# Nanobody mutations against coiled-coil-helix-coiled-coil-helix domain-containing protein 7

The starting design was a nanobody (VHH) that lay against the target's helices and C-terminal tail, using both its CDR loops and its framework. The target was coiled-coil-helix-coiled-coil-helix domain-containing protein 7 from Endopterygota. All structures and binding outcomes here were predicted by computer, not measured.

Starting design: EVQLVESGGGLVQPGGSLRLSCAASGFTIGSYYMSWVRQAPGKGLEWIGRIRQDGSTAYNPSLQSLVTISRDNSKNTLYLQMNSLRAEDTATYYCARFGFGNEPFSLYWGQGTTVTVSS

Target: MQKKKYDQEKYNPCLKEANISYKCLSDNGYDKDKCELQIENYNLCKKFWGFIKTDRRKNGIKPYLPDPQDREAIKSQYIDAFLRQNTKM

Here is the predicted structure of the unmutated complex.
Amino acid sequence: MQKKKYDQEKYNPCLKEANISYKCLSDNGYDKDKCELQIENYNLCKKFWGFIKTDRRKNGIKPYLPDPQDREAIKSQYIDAFLRQNTKM
Amino acid sequence: EVQLVESGGGLVQPGGSLRLSCAASGFTIGSYYMSWVRQAPGKGLEWIGRIRQDGSTAYNPSLQSLVTISRDNSKNTLYLQMNSLRAEDTATYYCARFGFGNEPFSLYWGQGTTVTVSS
Repeated sequence: MQKKKYDQEKYNPCLKEANISYKCLSDNGYDKDKCELQIENYNLCKKFWGFIKTDRRKNGIKPYLPDPQDREAIKSQYIDAFLRQNTKM
Repeated sequence: EVQLVESGGGLVQPGGSLRLSCAASGFTIGSYYMSWVRQAPGKGLEWIGRIRQDGSTAYNPSLQSLVTISRDNSKNTLYLQMNSLRAEDTATYYCARFGFGNEPFSLYWGQGTTVTVSS
């Protein structure tokens, strides 16, 4: 039997951002205008890890989505390139 | 509790300068990648730049000549210096803390401070 929480984190590097946006919406009657920053943060997180997965796939580096224990170091490798290419967030 | 509070916004004439502040509490600002972003009325968020733990900076190429990011670790405060301001720089300006370790790209945002560039 797989650990459900670890499996979520393994496949969703944006789990915390998703939960923050969901909590904001739940707390504010699902008024998206009141949660714009939390929703945009979740979208930015998805773009960032999508950028990383795409680059790793292009270069044949598996796993394409880094395992949780490697994510801090890999974020540091990609953050500058991501920010330069994604100036419109 | 992690908190970011931006200040220093206001009305400024074209060609003017303004320094924004971001007071951080609940964490040590020098231990994180910190960033400035902005949102002009009716538009999406725009990245301005960031400062790393070692103090190195990087900027949006279209803004690089107009902005400077700095920090004062003794005051736990991040700064954004803006020069030669134009009407298109009218926006709400936010600071953000990037997560590290198992934390994601950006976990915490301030409420923003509004800059209006008008004659």

Numbering ran sequentially along each chain, without an antibody scheme. In the binder's CDR1, Tyr33 rested on target Ile79, while Arg50 and Arg52 in CDR2 formed salt bridges with Asp80. CDR3 hydrogen-bonded through its backbone to target Glu72 and Lys75 and set Phe105 against Leu44, Phe48 and Phe82. Framework Leu45 and Trp47 paired with the tail's backbone at Met89 and Thr87.

Each mutant was made from the incumbent, the best design so far.

## Y33W

Binder Tyr33, lying on target Ile79, became tryptophan. Predicted affinity roughly matched that of the incumbent, which was retained. The larger ring also reached Asp80, apparently to little effect.

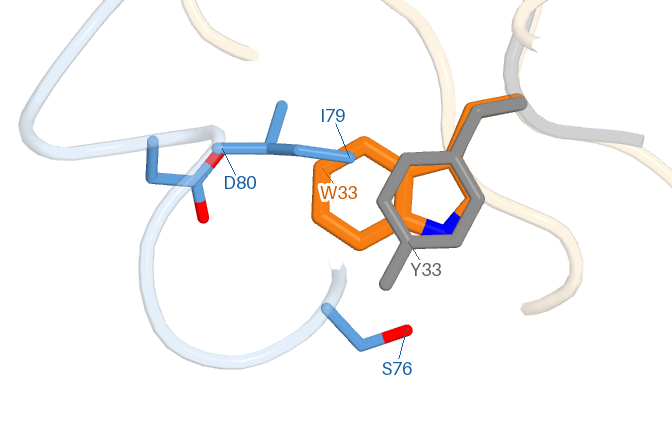
Y33W, with the old side chain gray, the new one orange and target Ser76, Ile79 and Asp80 blue. Here and below, any dashes link polar atoms that lie close in one sampled model; the description keeps to bonds found in a majority of the models.

## R50E/F105Y/S106G

Binder Arg50 had paired with target Asp80, Phe105 had covered the hydrophobic patch around Phe48, and Ser106 had grazed Glu17 and Asn41. The prediction was that these mutations weakened binding. No reliable pose emerged. Glutamate may have repelled Asp80, though its effect was not isolated.

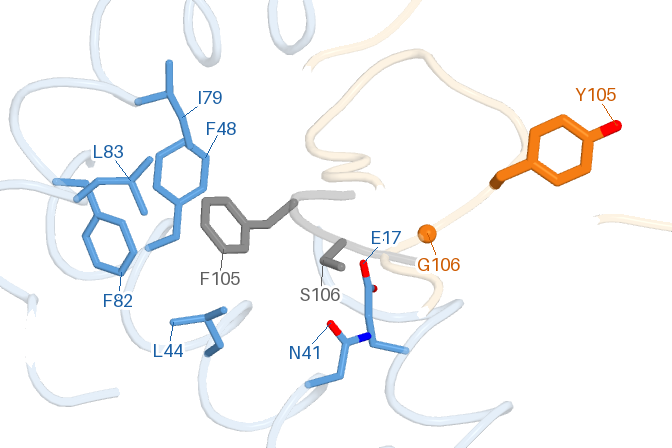
F105Y/S106G superimposed on the earlier pose, near target Glu17, Asn41 and Phe48.

## R52W/G101S/N102S

Binder Arg52 had bridged to target Asp80, Gly101 had bonded through its backbone to Glu72, and Asn102 had brushed Lys16. What the mutations produced was weaker modelled binding. The pose was uncertain; losing a salt bridge or a flexible glycine could have been responsible.

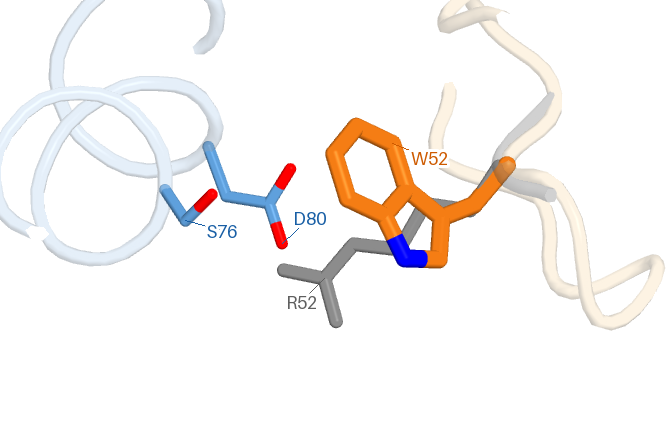
R52W superimposed on the earlier pose, beside target Ser76 and Asp80.

## Y33I/G99N/F105Y

Binder Tyr33 had touched target Ile79, Gly99 had bonded to Lys75, and Phe105 had occupied the hydrophobic patch. With these mutations, the binder appeared in the model to roughly match the incumbent, which stayed. All three positions lost their firm contacts, but Arg52 gained a hydrogen bond to the target's Ser76 backbone, and Phe100's backbone gained one to Lys75, possibly compensating.

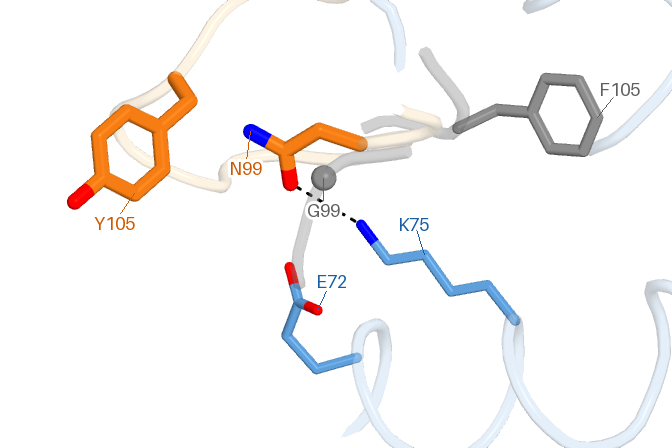
F105Y/G99N near target Glu72 and Lys75, with the old binder overlaid on the new pose.

## R52Y

Tyrosine replaced binder Arg52, a partner of target Asp80. This mutant was expected to bind more weakly than the incumbent. It could not be placed reliably, plausibly because a neutral ring could not supply the salt bridge.

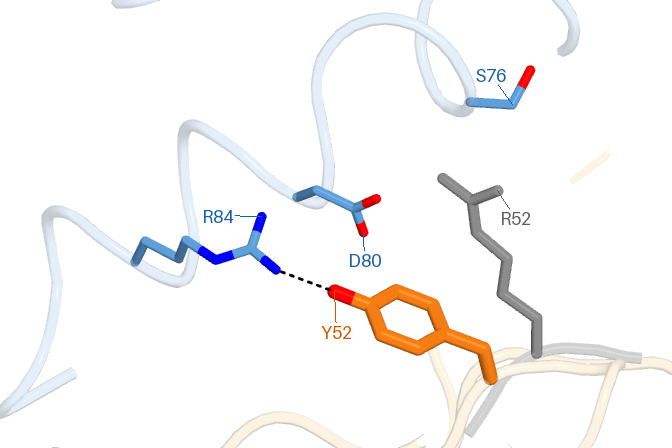
R52Y beside target Ser76, Asp80 and Arg84.

## F100L/P104D/S106F

In CDR3, Phe100 had leaned on target Glu72, Pro104 had rested on Lys16 and Glu17, and Ser106 had skimmed Glu17 and Asn41. Predicted affinity rose greatly, and this mutant became the incumbent.

Phe106 packed against target Leu44, Cys45 and Phe48, its backbone bonding to Glu17. The backbones of Leu100 and Gly101 bonded to target Lys75, while Asp104 made only glancing contact. Burying a ring in place of a small polar group probably helped, but no mutation could be credited alone.

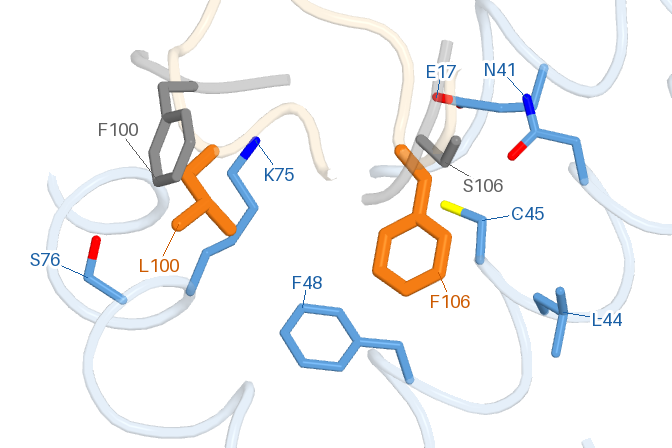
S106F/F100L with target Leu44, Cys45, Phe48 and Lys75.

## L107T

Leu107 in CDR3, whose backbone had bonded to target Asn41, became threonine. The prediction was that this strengthened binding greatly, making it the new incumbent.

Thr107 lay against target Lys16 and hydrogen-bonded to Glu17, so a small hydroxyl-bearing side chain likely suited this charged spot. Neighbouring contacts changed too: binder Asp104 now engaged target Cys14, Glu17 and Trp49, Phe105 occupied the patch around Phe48, and Phe106 lay on Ile79 and Leu83. Some of the gain may have come from this reseating of the loop.

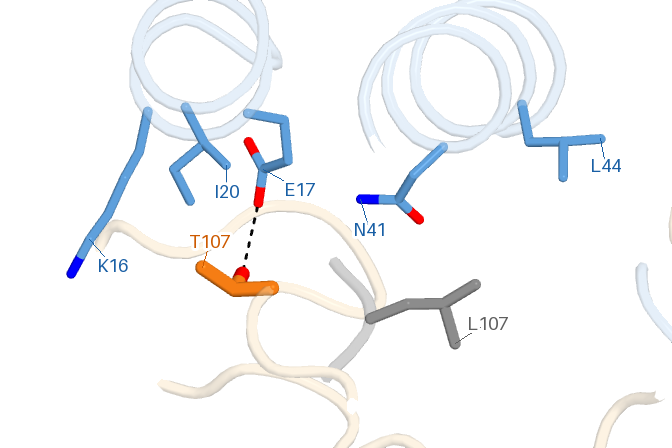
L107T with target Lys16, Glu17 and Asn41.

## Y33D/N102D/F105W

Binder Tyr33 had by now contacted target Ile79, Asp80 and Leu83, while Asn102 grazed Lys16 and Phe105 filled the hydrophobic patch. The mutations produced far weaker computed binding. No dependable pose remained. Tryptophan may have crowded the patch, or Asp33 may have repelled target Asp80.

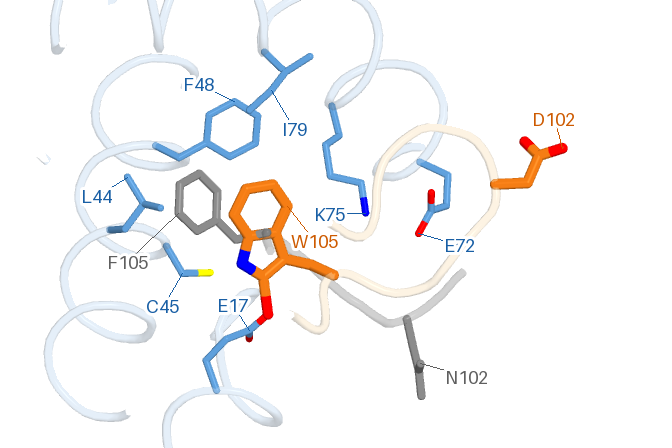
F105W/N102D with target Glu17, Leu44, Phe48 and Ile79.

## G99N/E103F/F105L

The backbones of binder Gly99 and Glu103 had bonded to target Lys75, Glu103 had also paired with Lys16, and Phe105 had sat against Phe48. Thus mutated, the binder was predicted to fall far short of the incumbent. The pose shifted, the Lys16 salt bridge vanished, and Leu105 touched Glu17 instead of the patch. Losing polar and hydrophobic anchors together probably unseated CDR3.

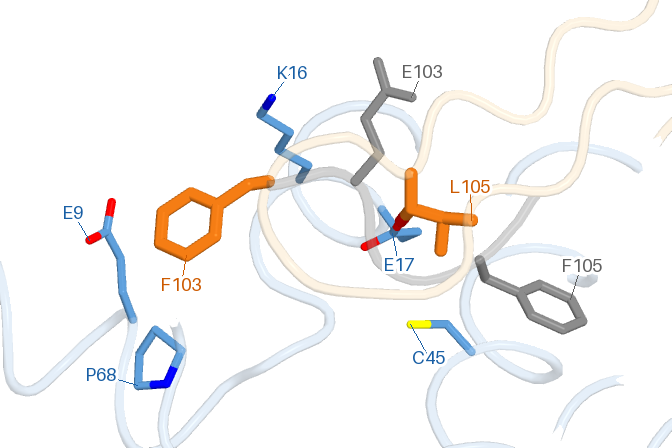
F105L/E103F near target Lys16, Glu17 and Cys45, with the old binder overlaid on the new pose.

## Y33D/L100F/D104F

Binder Tyr33 had bonded to target Asp80, Leu100 had touched Glu72, and Asp104 had held Cys14, Glu17 and Trp49. The mutant was expected to bind far more weakly. Asp33 lost steady contact and Phe100 scarcely reached the target. Phe104 moved onto target Leu44, Cys45 and Phe48, suggesting that another ring disturbed the loop's arrangement.

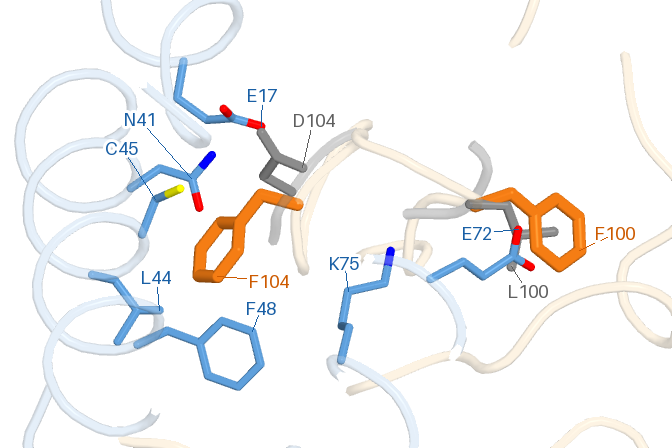
D104F/L100F with target Leu44, Phe48, Glu72 and Lys75.

## F98D

Phe98 in CDR3, nestled against target Phe48, Lys75 and Ile79, became aspartate. Predicted affinity dropped sharply. The model found no trustworthy pose, likely because a short, charged group suited this largely nonpolar site poorly.

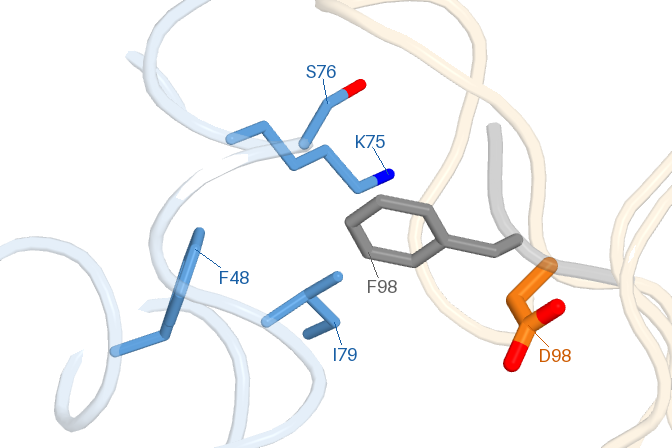
F98D with target Phe48, Lys75 and Ile79.

## D104Y

Tyrosine replaced binder Asp104, which had hydrogen-bonded to the target's Cys14 backbone and packed against Trp49, despite lying near the like-charged Glu17. The prediction was that binding weakened greatly. Tyr104 only brushed target Glu17 and Lys75, and binder Phe98 left Phe48. Aspartate's compact fit and hydrogen bonding seemingly outweighed any repulsion.

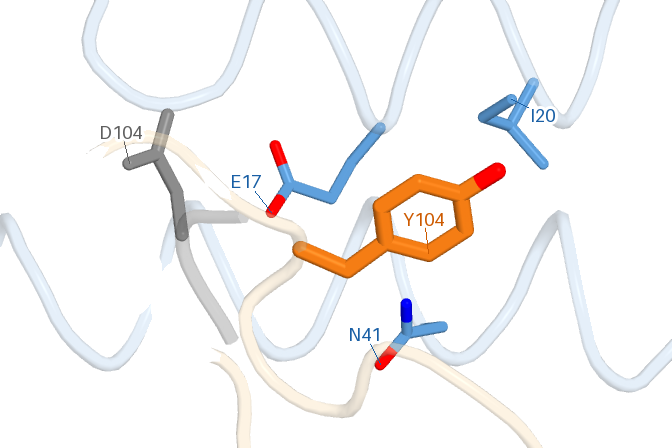
D104Y near target Glu17, Ile20 and Asn41, with the old binder overlaid on the new pose.

## R52S

Binder Arg52, salt-bridged to target Asp80, became serine. The result was far weaker modelled binding. Ser52 made no lasting contact, and packing was lost at binder Tyr33, Leu45 and Phe98. Together with R52Y, this suggested a need for arginine's charge and reach.

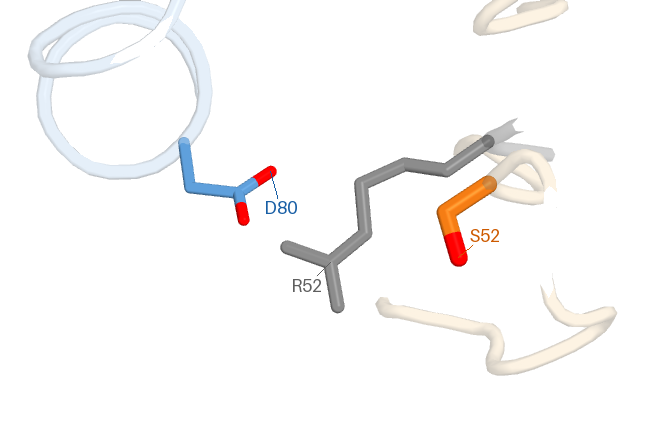
R52S beside target Asp80.

## D104L/T107M/Y108Q

Binder Asp104, Thr107 and Tyr108 had hydrogen-bonded to target Cys14, Glu17 and Lys16, respectively. With all three replaced, the binder was predicted to trail the incumbent by a wide margin. Leu104 settled on target Lys16 and Glu17, while Met107 and Gln108 had no stable partners. Dismantling the polar network was the likely cost.

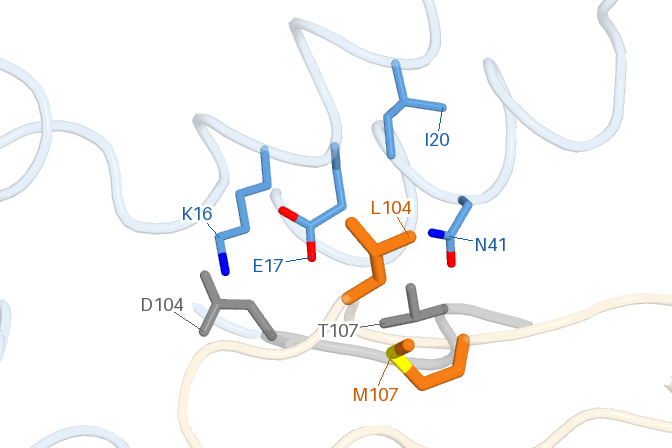
D104L/T107M near target Lys16 and Glu17, with the old binder overlaid on the new pose.

## R50K

Lysine replaced binder Arg50, the other salt-bridge partner of target Asp80. This mutant was expected to bind far more weakly than the incumbent. Its pose was unresolved. Since the charge was preserved, arginine's length or forked hydrogen-bonding group may have mattered.

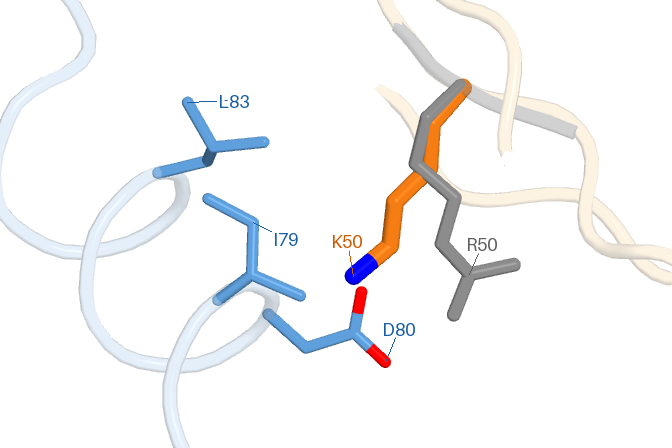
R50K superimposed on the earlier pose, beside target Ile79, Asp80 and Leu83.

## F98L

Binder Phe98, which had touched target Phe48, Lys75 and Ile79, became leucine. Computed affinity fell steeply. Leu98 kept only Ile79, and binder Asp104 lost its hold on Cys14 and its bond to Glu17. Hydrophobicity alone seemed insufficient; the ring may have braced the loop.

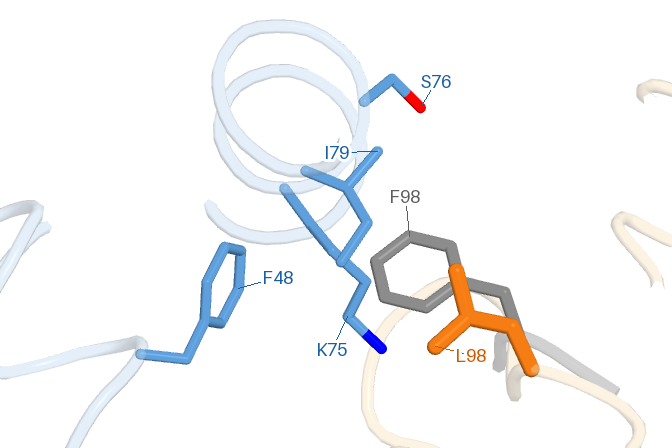
F98L with target Phe48, Lys75 and Ile79.

## F98L/D104Y/T107L

Binder Phe98 had spanned target Phe48, Lys75 and Ile79, Asp104 had held Cys14 and Trp49, and Thr107 had bonded to Glu17. The prediction was that the combination weakened binding greatly. Leu98 kept only Lys75, Tyr104 and Leu107 met target Ile20, and binder Glu103 lost its salt bridge. F98L and D104Y had each fared poorly alone and probably contributed here.

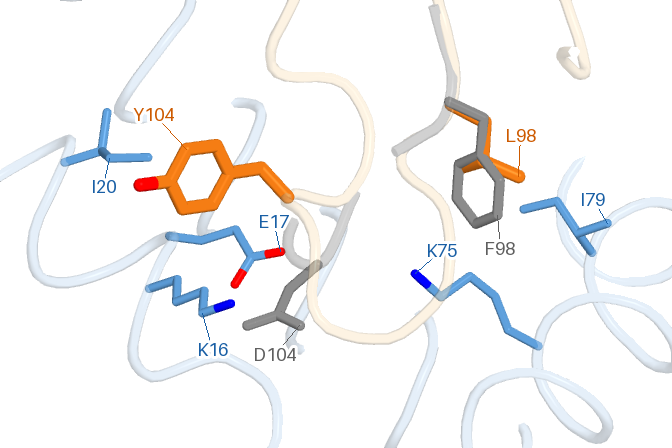
D104Y/F98L near target Lys16, Ile20 and Lys75, with the old binder overlaid on the new pose.

## The resulting design

The best design carried F100L/P104D/S106F/L107T. It was predicted to bind far better than the start, with a confidently modelled interface.

Final sequence: EVQLVESGGGLVQPGGSLRLSCAASGFTIGSYYMSWVRQAPGKGLEWIGRIRQDGSTAYNPSLQSLVTISRDNSKNTLYLQMNSLRAEDTATYYCARFGLGNEDFFTYWGQGTTVTVSS

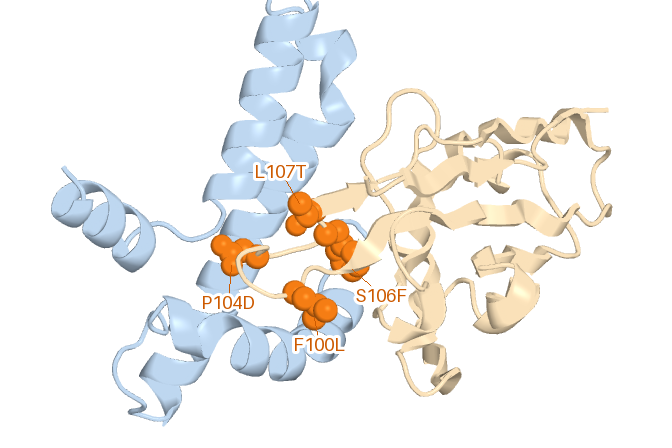
The whole final complex, with the target pale blue, the binder pale orange and side chains that differ from the start as orange spheres.

## What the target wanted

The predictions favored arginine at binder positions 50 and 52, both facing target Asp80. They favored phenylalanine at 98, 105 and 106, covering the target's hydrophobic surface of Leu44, Phe48, Ile79, Phe82 and Leu83, although only position 98 was tested alone.

Around target Cys14, Lys16 and Glu17, they favored small polar side chains, namely binder Asp104 and Thr107, with Glu103 and Tyr108 adding contacts. Backbone hydrogen bonds from the binder's Gly99, Gly101, Leu45 and Trp47 rounded out the interface.

The predictions argued against replacing either arginine, even with lysine at 50, against shrinking or charging Phe98, and against bulky hydrophobic residues at 104 or 107.